Researcher: The target is an Lrp/AsnC family transcriptional regulator from Staphylococcus, possibly one domain of it: MPAVRERINKLKDSGIIKNYTIDIDYSALGYDIDIIIEIVIKNNLYKDFKTFIAEQSHVAFCYRISGDSCFLFKARFKTMQDVETFIDILQKYGHTKTHFIFSETV

The starting minibinder is: HPELSPEERERQRVEIKVQYFARDMYRAAKANDIAKLRKAAADLKKLIPKMSKESLREHYAFYLDLAEEVRGKKEAARILLRLARDLKKAIQ

Folding the sequences together gives this model.
Amino acid sequence: MPAVRERINKLKDSGIIKNYTIDIDYSALGYDIDIIIEIVIKNNLYKDFKTFIAEQSHVAFCYRISGDSCFLFKARFKTMQDVETFIDILQKYGHTKTHFIFSETV
Amino acid sequence: HPELSPEERERQRVEIKVQYFARDMYRAAKANDIAKLRKAAADLKKLIPKMSKESLREHYAFYLDLAEEVRGKKEAARILLRLARDLKKAIQ
Repeated sequence: MPAVRERINKLKDSGIIKNYTIDIDYSALGYDIDIIIEIVIKNNLYKDFKTFIAEQSHVAFCYRISGDSCFLFKARFKTMQDVETFIDILQKYGHTKTHFIFSETV
Repeated sequence: HPELSPEERERQRVEIKVQYFARDMYRAAKANDIAKLRKAAADLKKLIPKMSKESLREHYAFYLDLAEEVRGKKEAARILLRLARDLKKAIQ
């Protein structure tokens, strides 16, 4: 139907539709471990952390947040060794608090 | 800028493992996977001497709540309540 294409184009031109994405089952790819990490950034490492985290392909999102922490982000891992290694790297940037995702409720 | 002390790092590593096994226990209990639940509980029990009082209290409450949630799964609930008792003993 030409009306459907025209409506999609209007949403895209207005900026309401930004991108097309896919939804990947990361557990099927072996990424069974999902964690949420909060981090308080040390002196003057803010920009370095933002650059570092942007380069990490296993990070799903990263937000600047209010409260006691500076950032909150989600990362995916295949093994607990990979988790421990990543947390050790993060100590360079600041103090972390790690939360394991048990399940997705919605 | 000072790095984490060896003691602080060890506490962090212990807490990360405790949370990992809590995830396995949550998933196994909900699925009624007794073999996996027993393994995760045994692994967590080995960490109890290294857990902080705060972590012990948090997980004690968590496993009591989970045991109630799965109360119809008798063996799963029994495993969780036994672990909660072990955690309570370590709190004093």

Modeller: Every structure and binding effect here is a computational prediction, not a measurement.

Researcher: The first candidate puts valine in place of the binder's Gln19 and serine in place of Arg23. Gln19 hydrogen-bonds to the backbone of target Thr98 and Phe100, while Arg23 pairs with target Asp32 and rests against Phe102. True or false: this strengthens binding.

Modeller: False; predicted binding is far weaker, and no reliable complex emerges. Valine's side chain cannot hydrogen-bond, and serine is short and uncharged, so two polar anchors probably go at once. The starting design remains the reference.

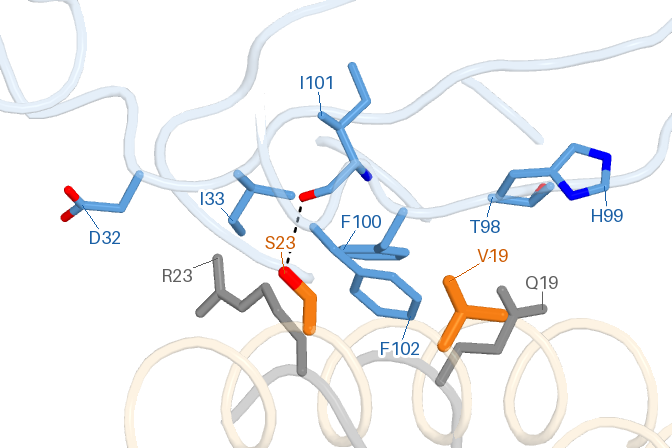
Val19 and Ser23 near target Asp32, Thr98, Phe100 and Phe102, with old side chains gray, new ones orange and target residues blue. Only one of the repeated predictions is pictured each time, with dashes for its possible hydrogen bonds; only those that persist from model to model count as bonds in the text.

Researcher: Take alanine in place of Glu7, which has no lasting target contact, and leucine in place of Ile16, which lies against target Ile87 and Phe100. Does that strengthen or weaken the complex?

Modeller: It is predicted to do neither, so the reference stays. Ala7 remains uninvolved, and Leu16 meets target Glu84 and Thr98 instead. A similarly sized hydrophobic side chain seems acceptable there.

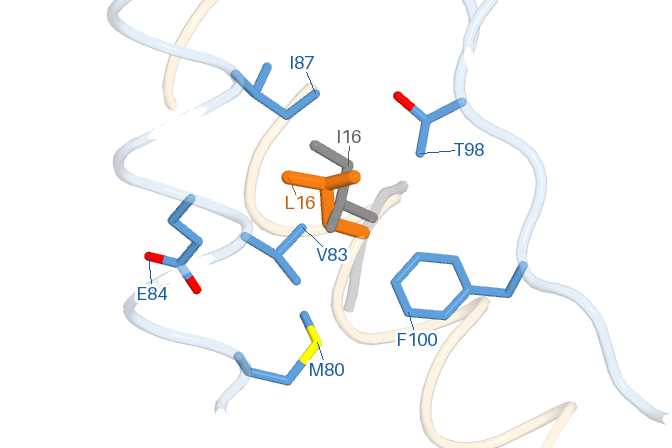
Leucine in place of Ile16, near target Glu84, Ile87, Thr98 and Phe100.

Researcher: Now leucine in place of Ile16 comes with histidine in place of Tyr60, which has no regular target partner. Tell me plainly whether that helps or harms.

Modeller: Neither, really, in the prediction, and neither substitution is kept. Leu16 touches target Thr98, His60 finds no partner, and binder Gln12 loses its hydrogen bond to target Thr96. Leucine again looks tolerated, without offering a gain.

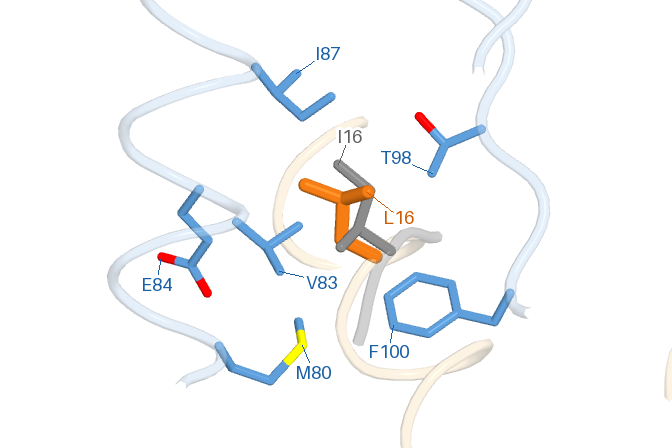
Leucine in place of Ile16, with target Ile87, Thr98 and Phe100.

Researcher: Categorise tyrosine in place of both Leu4 and Arg27. Leu4 leans on target His95; Arg27 forms a salt bridge with target Asp32 and a hydrogen bond to the Phe102 backbone.

Modeller: Strongly affinity-reducing, as modelled, with no trustworthy placement of the binder. Tyrosine cannot supply arginine's charge, and its ring may fit poorly at position 4, but either could be responsible. Both are dropped.

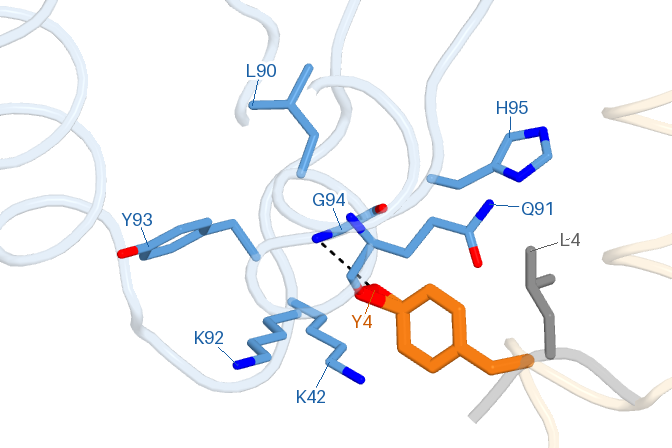
Tyrosine in place of Leu4, near target Lys42, Gln91 and His95.

Researcher: Arg13 makes a salt bridge with target Asp88, and Ala22 grazes target Phe102. With tyrosine in place of Arg13 and phenylalanine in place of Ala22, how would the binder fare?

Modeller: Likely far worse than the reference. Tyr13 hydrogen-bonds to Asp88, but without the charge pairing. Phe22 reaches Phe102 while the binder's Phe62 loses it, suggesting that one ring simply displaces another.

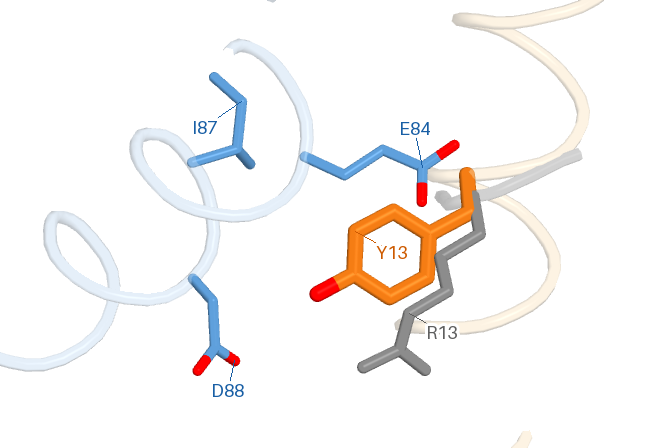
Tyrosine in place of Arg13, beside target Glu84, Ile87 and Asp88.

Researcher: Try arginine in place of Gln12, which hydrogen-bonds to target Thr96, and leucine in place of Ala22, at the edge of Phe102. True or false: binding improves.

Modeller: False; computed binding is weaker, so the reference holds. Arg12 lies against target Gln91 without that hydrogen bond, and binder Arg13 trades its Asp88 salt bridge for contact with target Glu84. Leu22 touches Phe102, which apparently does not make up for the polar losses.

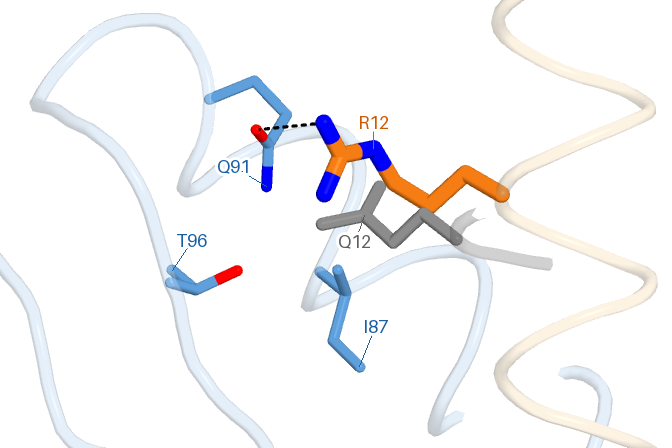
Arginine in place of Gln12, near target Ile87, Gln91 and Thr96.

Researcher: What about proline in place of His1 and methionine in place of Leu83? Neither original residue has steady contact with the target. Is the complex stronger or weaker?

Modeller: Stronger, by prediction, and this becomes the reference. Pro1 settles against target Val40, Ile41, Lys42 and His95, while Met83 stays off the interface. Proline's compact, rigid ring plausibly helps seat the binder's tip, although the substitutions are not tested separately.

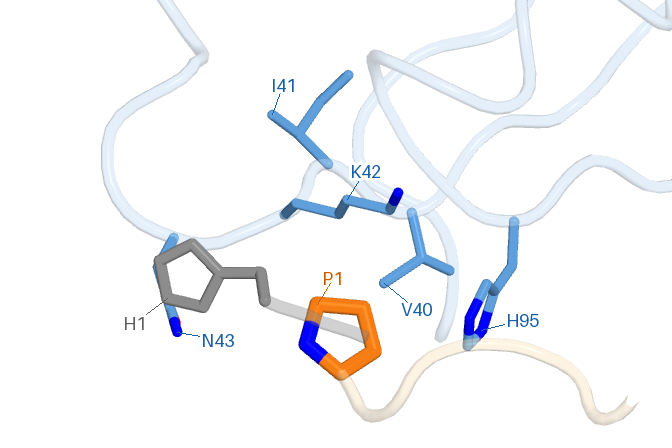
Proline in place of His1 near target Val40, Ile41, Lys42 and His95, with the old binder laid onto the new pose.

Researcher: Next is lysine in place of Tyr20, which covers target Ile33, Met80 and Phe100, with glutamine in place of the lightly touching Ala22. Does it help or harm?

Modeller: It harms predicted binding and is set aside. Lys20 keeps Met80 and Phe100 but loses Ile33, and Gln22 meets Phe102. Despite some new contacts nearby, binder Arg23 and Arg27 both lose their salt bridges to target Asp32. A flexible, charged chain probably covers this hydrophobic patch less well than a ring.

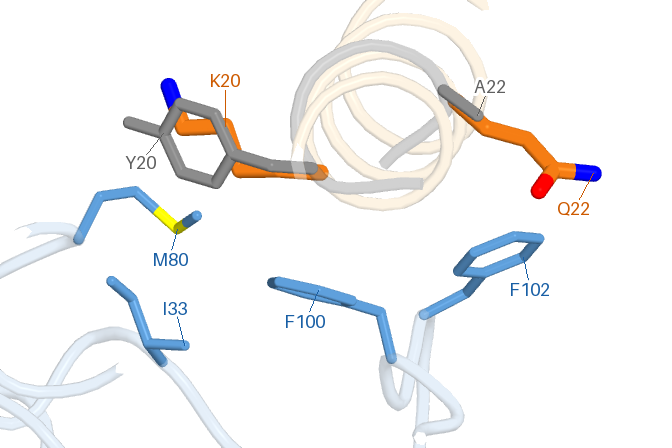
Lys20 and Gln22, with target Ile33, Met80, Phe100 and Phe102.

Researcher: In the reference, Glu3 pairs with target Lys42, and Lys53 has no stable target contact. How would you categorise aspartate in place of Glu3 with arginine in place of Lys53?

Modeller: Affinity-enhancing in the model, so both are carried forward. Asp3 keeps the salt bridge, and Arg53 gains no partner. A shorter acid might hold the pairing with less freedom, but the contacts do not explain the gain.

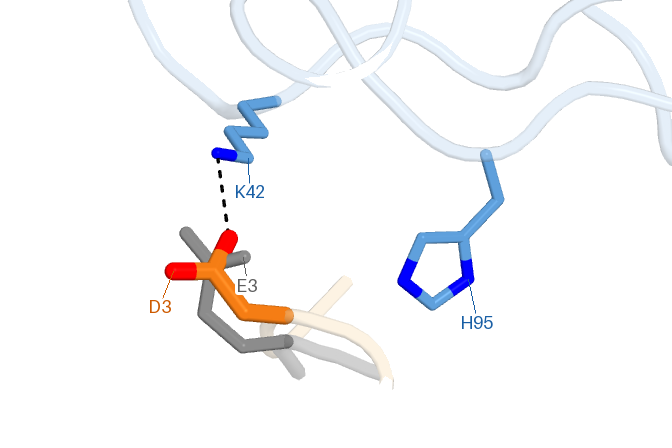
Aspartate in place of Glu3, near target Lys42 and His95.

Researcher: Gln12 now hydrogen-bonds to both the side chain and backbone of target Thr96, and Arg27 holds target Asp32 and Phe102. How would valine in place of Gln12 and leucine in place of Arg27 fare?

Modeller: Likely much worse than the reference. Val12 only brushes target Ile87, and Leu27 scarcely reaches Phe102. Salt bridges from binder Arg9 to target Asp88 and from binder Arg23 to Asp32 also vanish. Hydrocarbon side chains seem unable to replace these polar links.

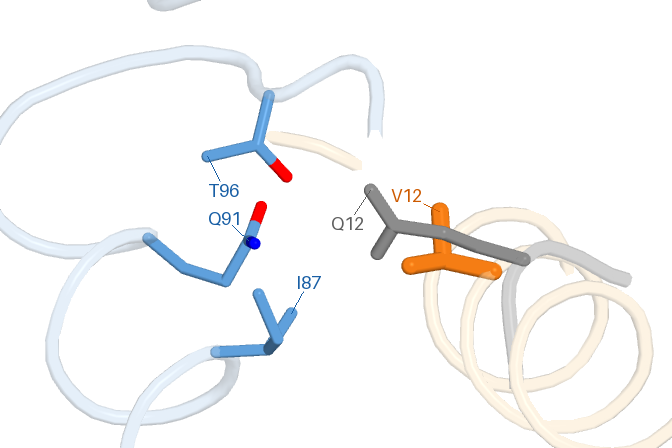
Valine in place of Gln12, with target Ile87, Gln91 and Thr96.

Researcher: Consider tyrosine in place of Arg13, the partner of target Asp88, plus aspartate in place of Tyr20, on the hydrophobic patch around target Met80. True or false: this tightens binding.

Modeller: False; expected binding falls sharply, and the binder has no convincing position. The pair removes a salt bridge and puts a short acid where a ring covers nonpolar surface. Both are plausible costs, and neither substitution is retained.

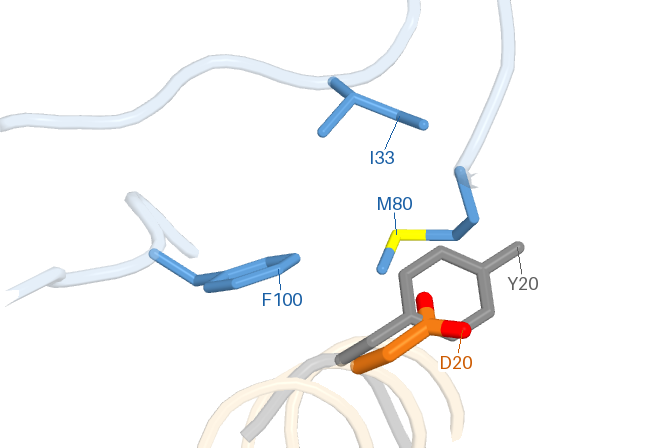
Aspartate in place of Tyr20, near target Ile33, Met80 and Phe100.

Researcher: Asp3 pairs with target Lys42, while Gln19 bonds to the backbone of target Thr98 and touches Phe100. Do tyrosine in place of Asp3 and histidine in place of Gln19 strengthen or weaken the complex?

Modeller: They weaken it greatly in the prediction and are discarded. Tyr3 and His19 still touch Lys42 and Phe100 respectively, but the salt bridge and hydrogen bond disappear. Binder Pro1 also leaves target Val40 and His95. Mere contact appears a poor exchange for matched polar groups.

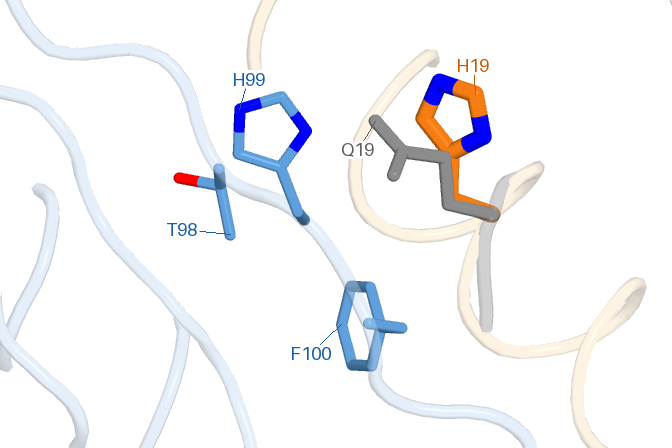
Histidine in place of Gln19, beside target Thr98, His99 and Phe100.

Researcher: Tell me plainly about isoleucine in place of Leu4, which contacts target His95, and lysine in place of Ile16, which contacts target Ile87 and Phe100.

Modeller: They harm modelled binding badly, so the reference stands. Lys16 retains those neighbours, touches target Thr98 and forms a salt bridge with target Glu84. However, Ile4 only skims target Gln91 and His95, and the salt bridges of binder Asp3 and Arg9 are lost. A loosened tip, or a charge among hydrophobic residues, may outweigh the new pairing.

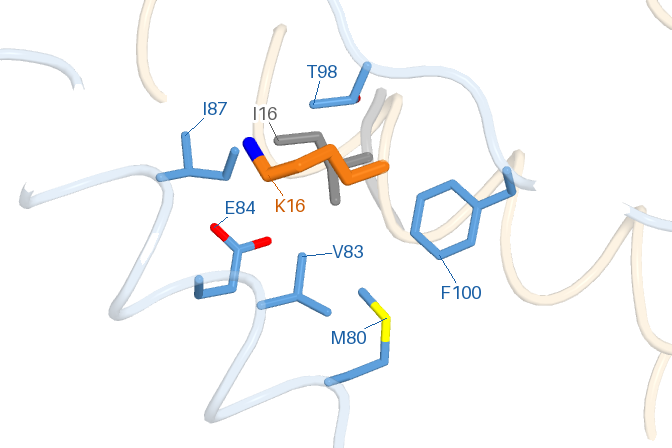
Lysine in place of Ile16, near target Glu84, Ile87, Thr98 and Phe100.

Researcher: Which category fits asparagine in place of Leu4, beside target His95, with isoleucine in place of Tyr20, over target Ile33, Met80 and Phe100?

Modeller: Heavily affinity-reducing, as computed; no dependable complex forms, and the pair is dropped. Isoleucine is hydrophobic but may lack the ring's reach, while asparagine makes position 4 polar. Their effects cannot be separated.

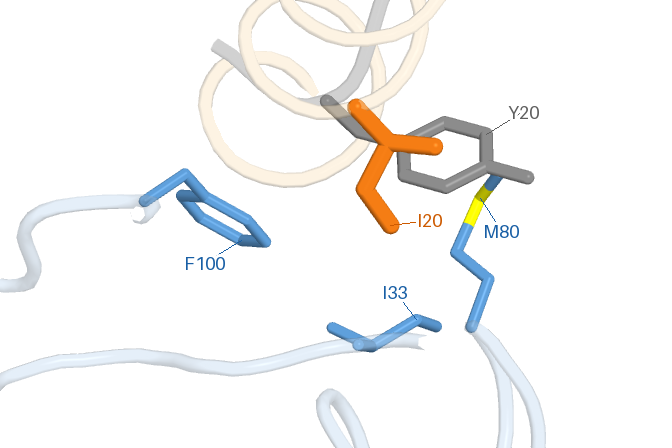
Isoleucine in place of Tyr20, with target Ile33, Met80 and Phe100.

Researcher: Pro1 rests against target Val40, Lys42 and His95, and Phe62 against target Phe102. Were the binder to carry glutamate in place of Pro1 and glutamine in place of Phe62, how would it compare?

Modeller: Likely worse than the reference. Neither new residue keeps a steady hold on the target, even with Lys42 available to the glutamate. Losing nonpolar contact at both ends of the interface is the probable cause.

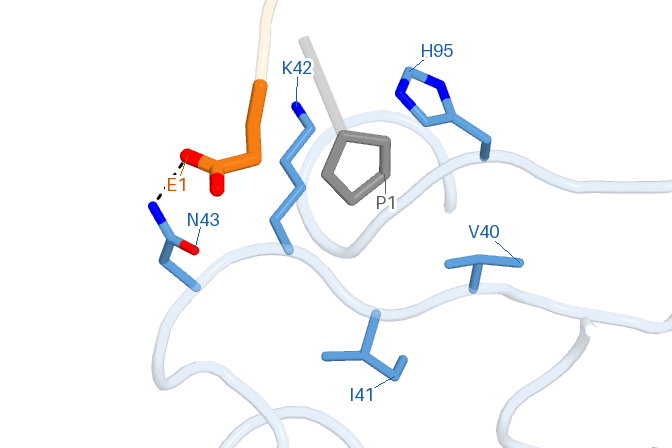
Glutamate in place of Pro1, near target Val40, Lys42 and His95.

Researcher: Asp24 and His59 have no persistent target contacts. True or false: asparagine in place of Asp24 and tryptophan in place of His59 strengthen binding.

Modeller: True, predicted binding improves, making this the reference. Trp59 reaches from the binder's third helix to target Phe102, alongside binder Tyr26 and Phe62. Its broad ring probably encloses Phe102 more fully. Asn24 stays out of contact, though an indirect contribution is possible.

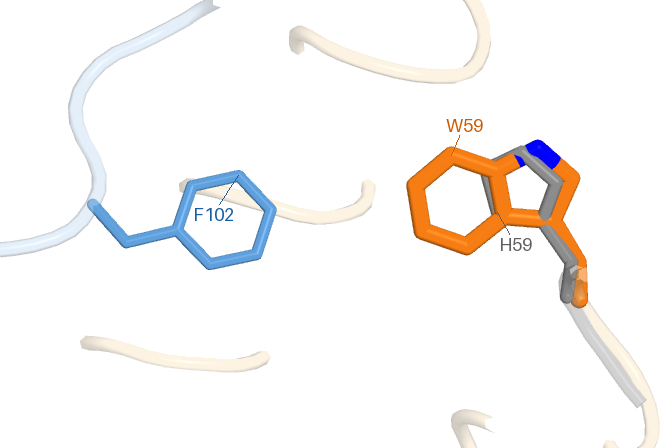
Tryptophan in place of His59, beside target Phe102.

Researcher: Do leucine in place of Lys73 and glutamine in place of Arg82 strengthen or weaken the complex? Neither old residue engages the target.

Modeller: Neither, according to the prediction, so they are not adopted. The new residues also make no steady contact, which probably explains why removing these charges matters little.

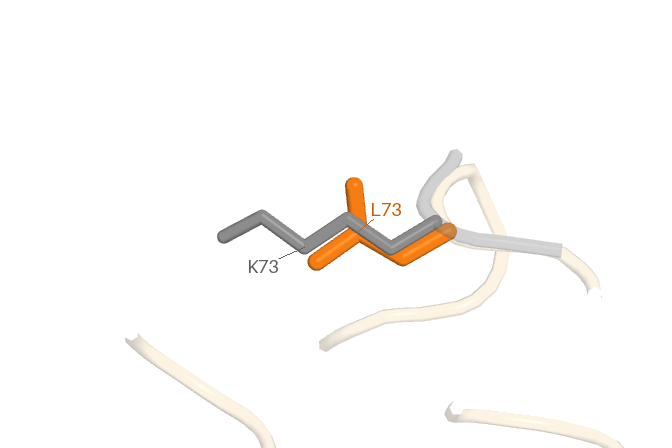
Leucine in place of Lys73, with no target residue close enough to be drawn.

Researcher: Which design is best overall?

Modeller: The one carrying Pro1, Asp3, Asn24, Arg53, Trp59 and Met83. Its interface is confidently modelled, and it is predicted to bind far better than the start: PPDLSPEERERQRVEIKVQYFARNMYRAAKANDIAKLRKAAADLKKLIPKMSRESLREWYAFYLDLAEEVRGKKEAARILLRMARDLKKAIQ

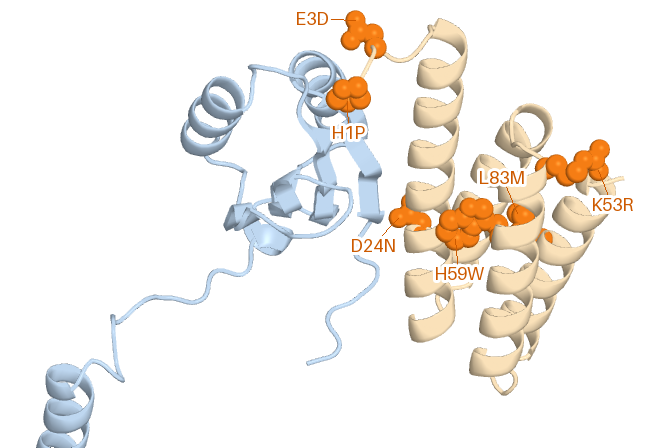
The final complex, with the target pale blue, the binder pale orange and side chains that differ from the start as orange spheres.

Researcher: What does this target want from a binder?

Modeller: The predictions favor a hydrophobic centre along the binder's first helix: isoleucine or leucine at 16, and tyrosine at 20 over target Ile33, Met80 and Phe100. Binder Gln12 and Gln19 supply hydrogen bonds to the target strand running from Thr96 to Phe100. Arginines at 9 and 13 answer target Asp88, and those at 23 and 27 answer Asp32.

At one end, aromatic rings at binder positions 26, 59 and 62 surround target Phe102. At the other, the predictions favor Pro1 and Leu4 against target His95, with an acid at 3 for target Lys42.

They disfavor replacing those glutamines and arginines, putting charge at 16 or 20, and enlarging Ala22. Because the substitutions come in pairs, these preferences for individual positions remain inferences.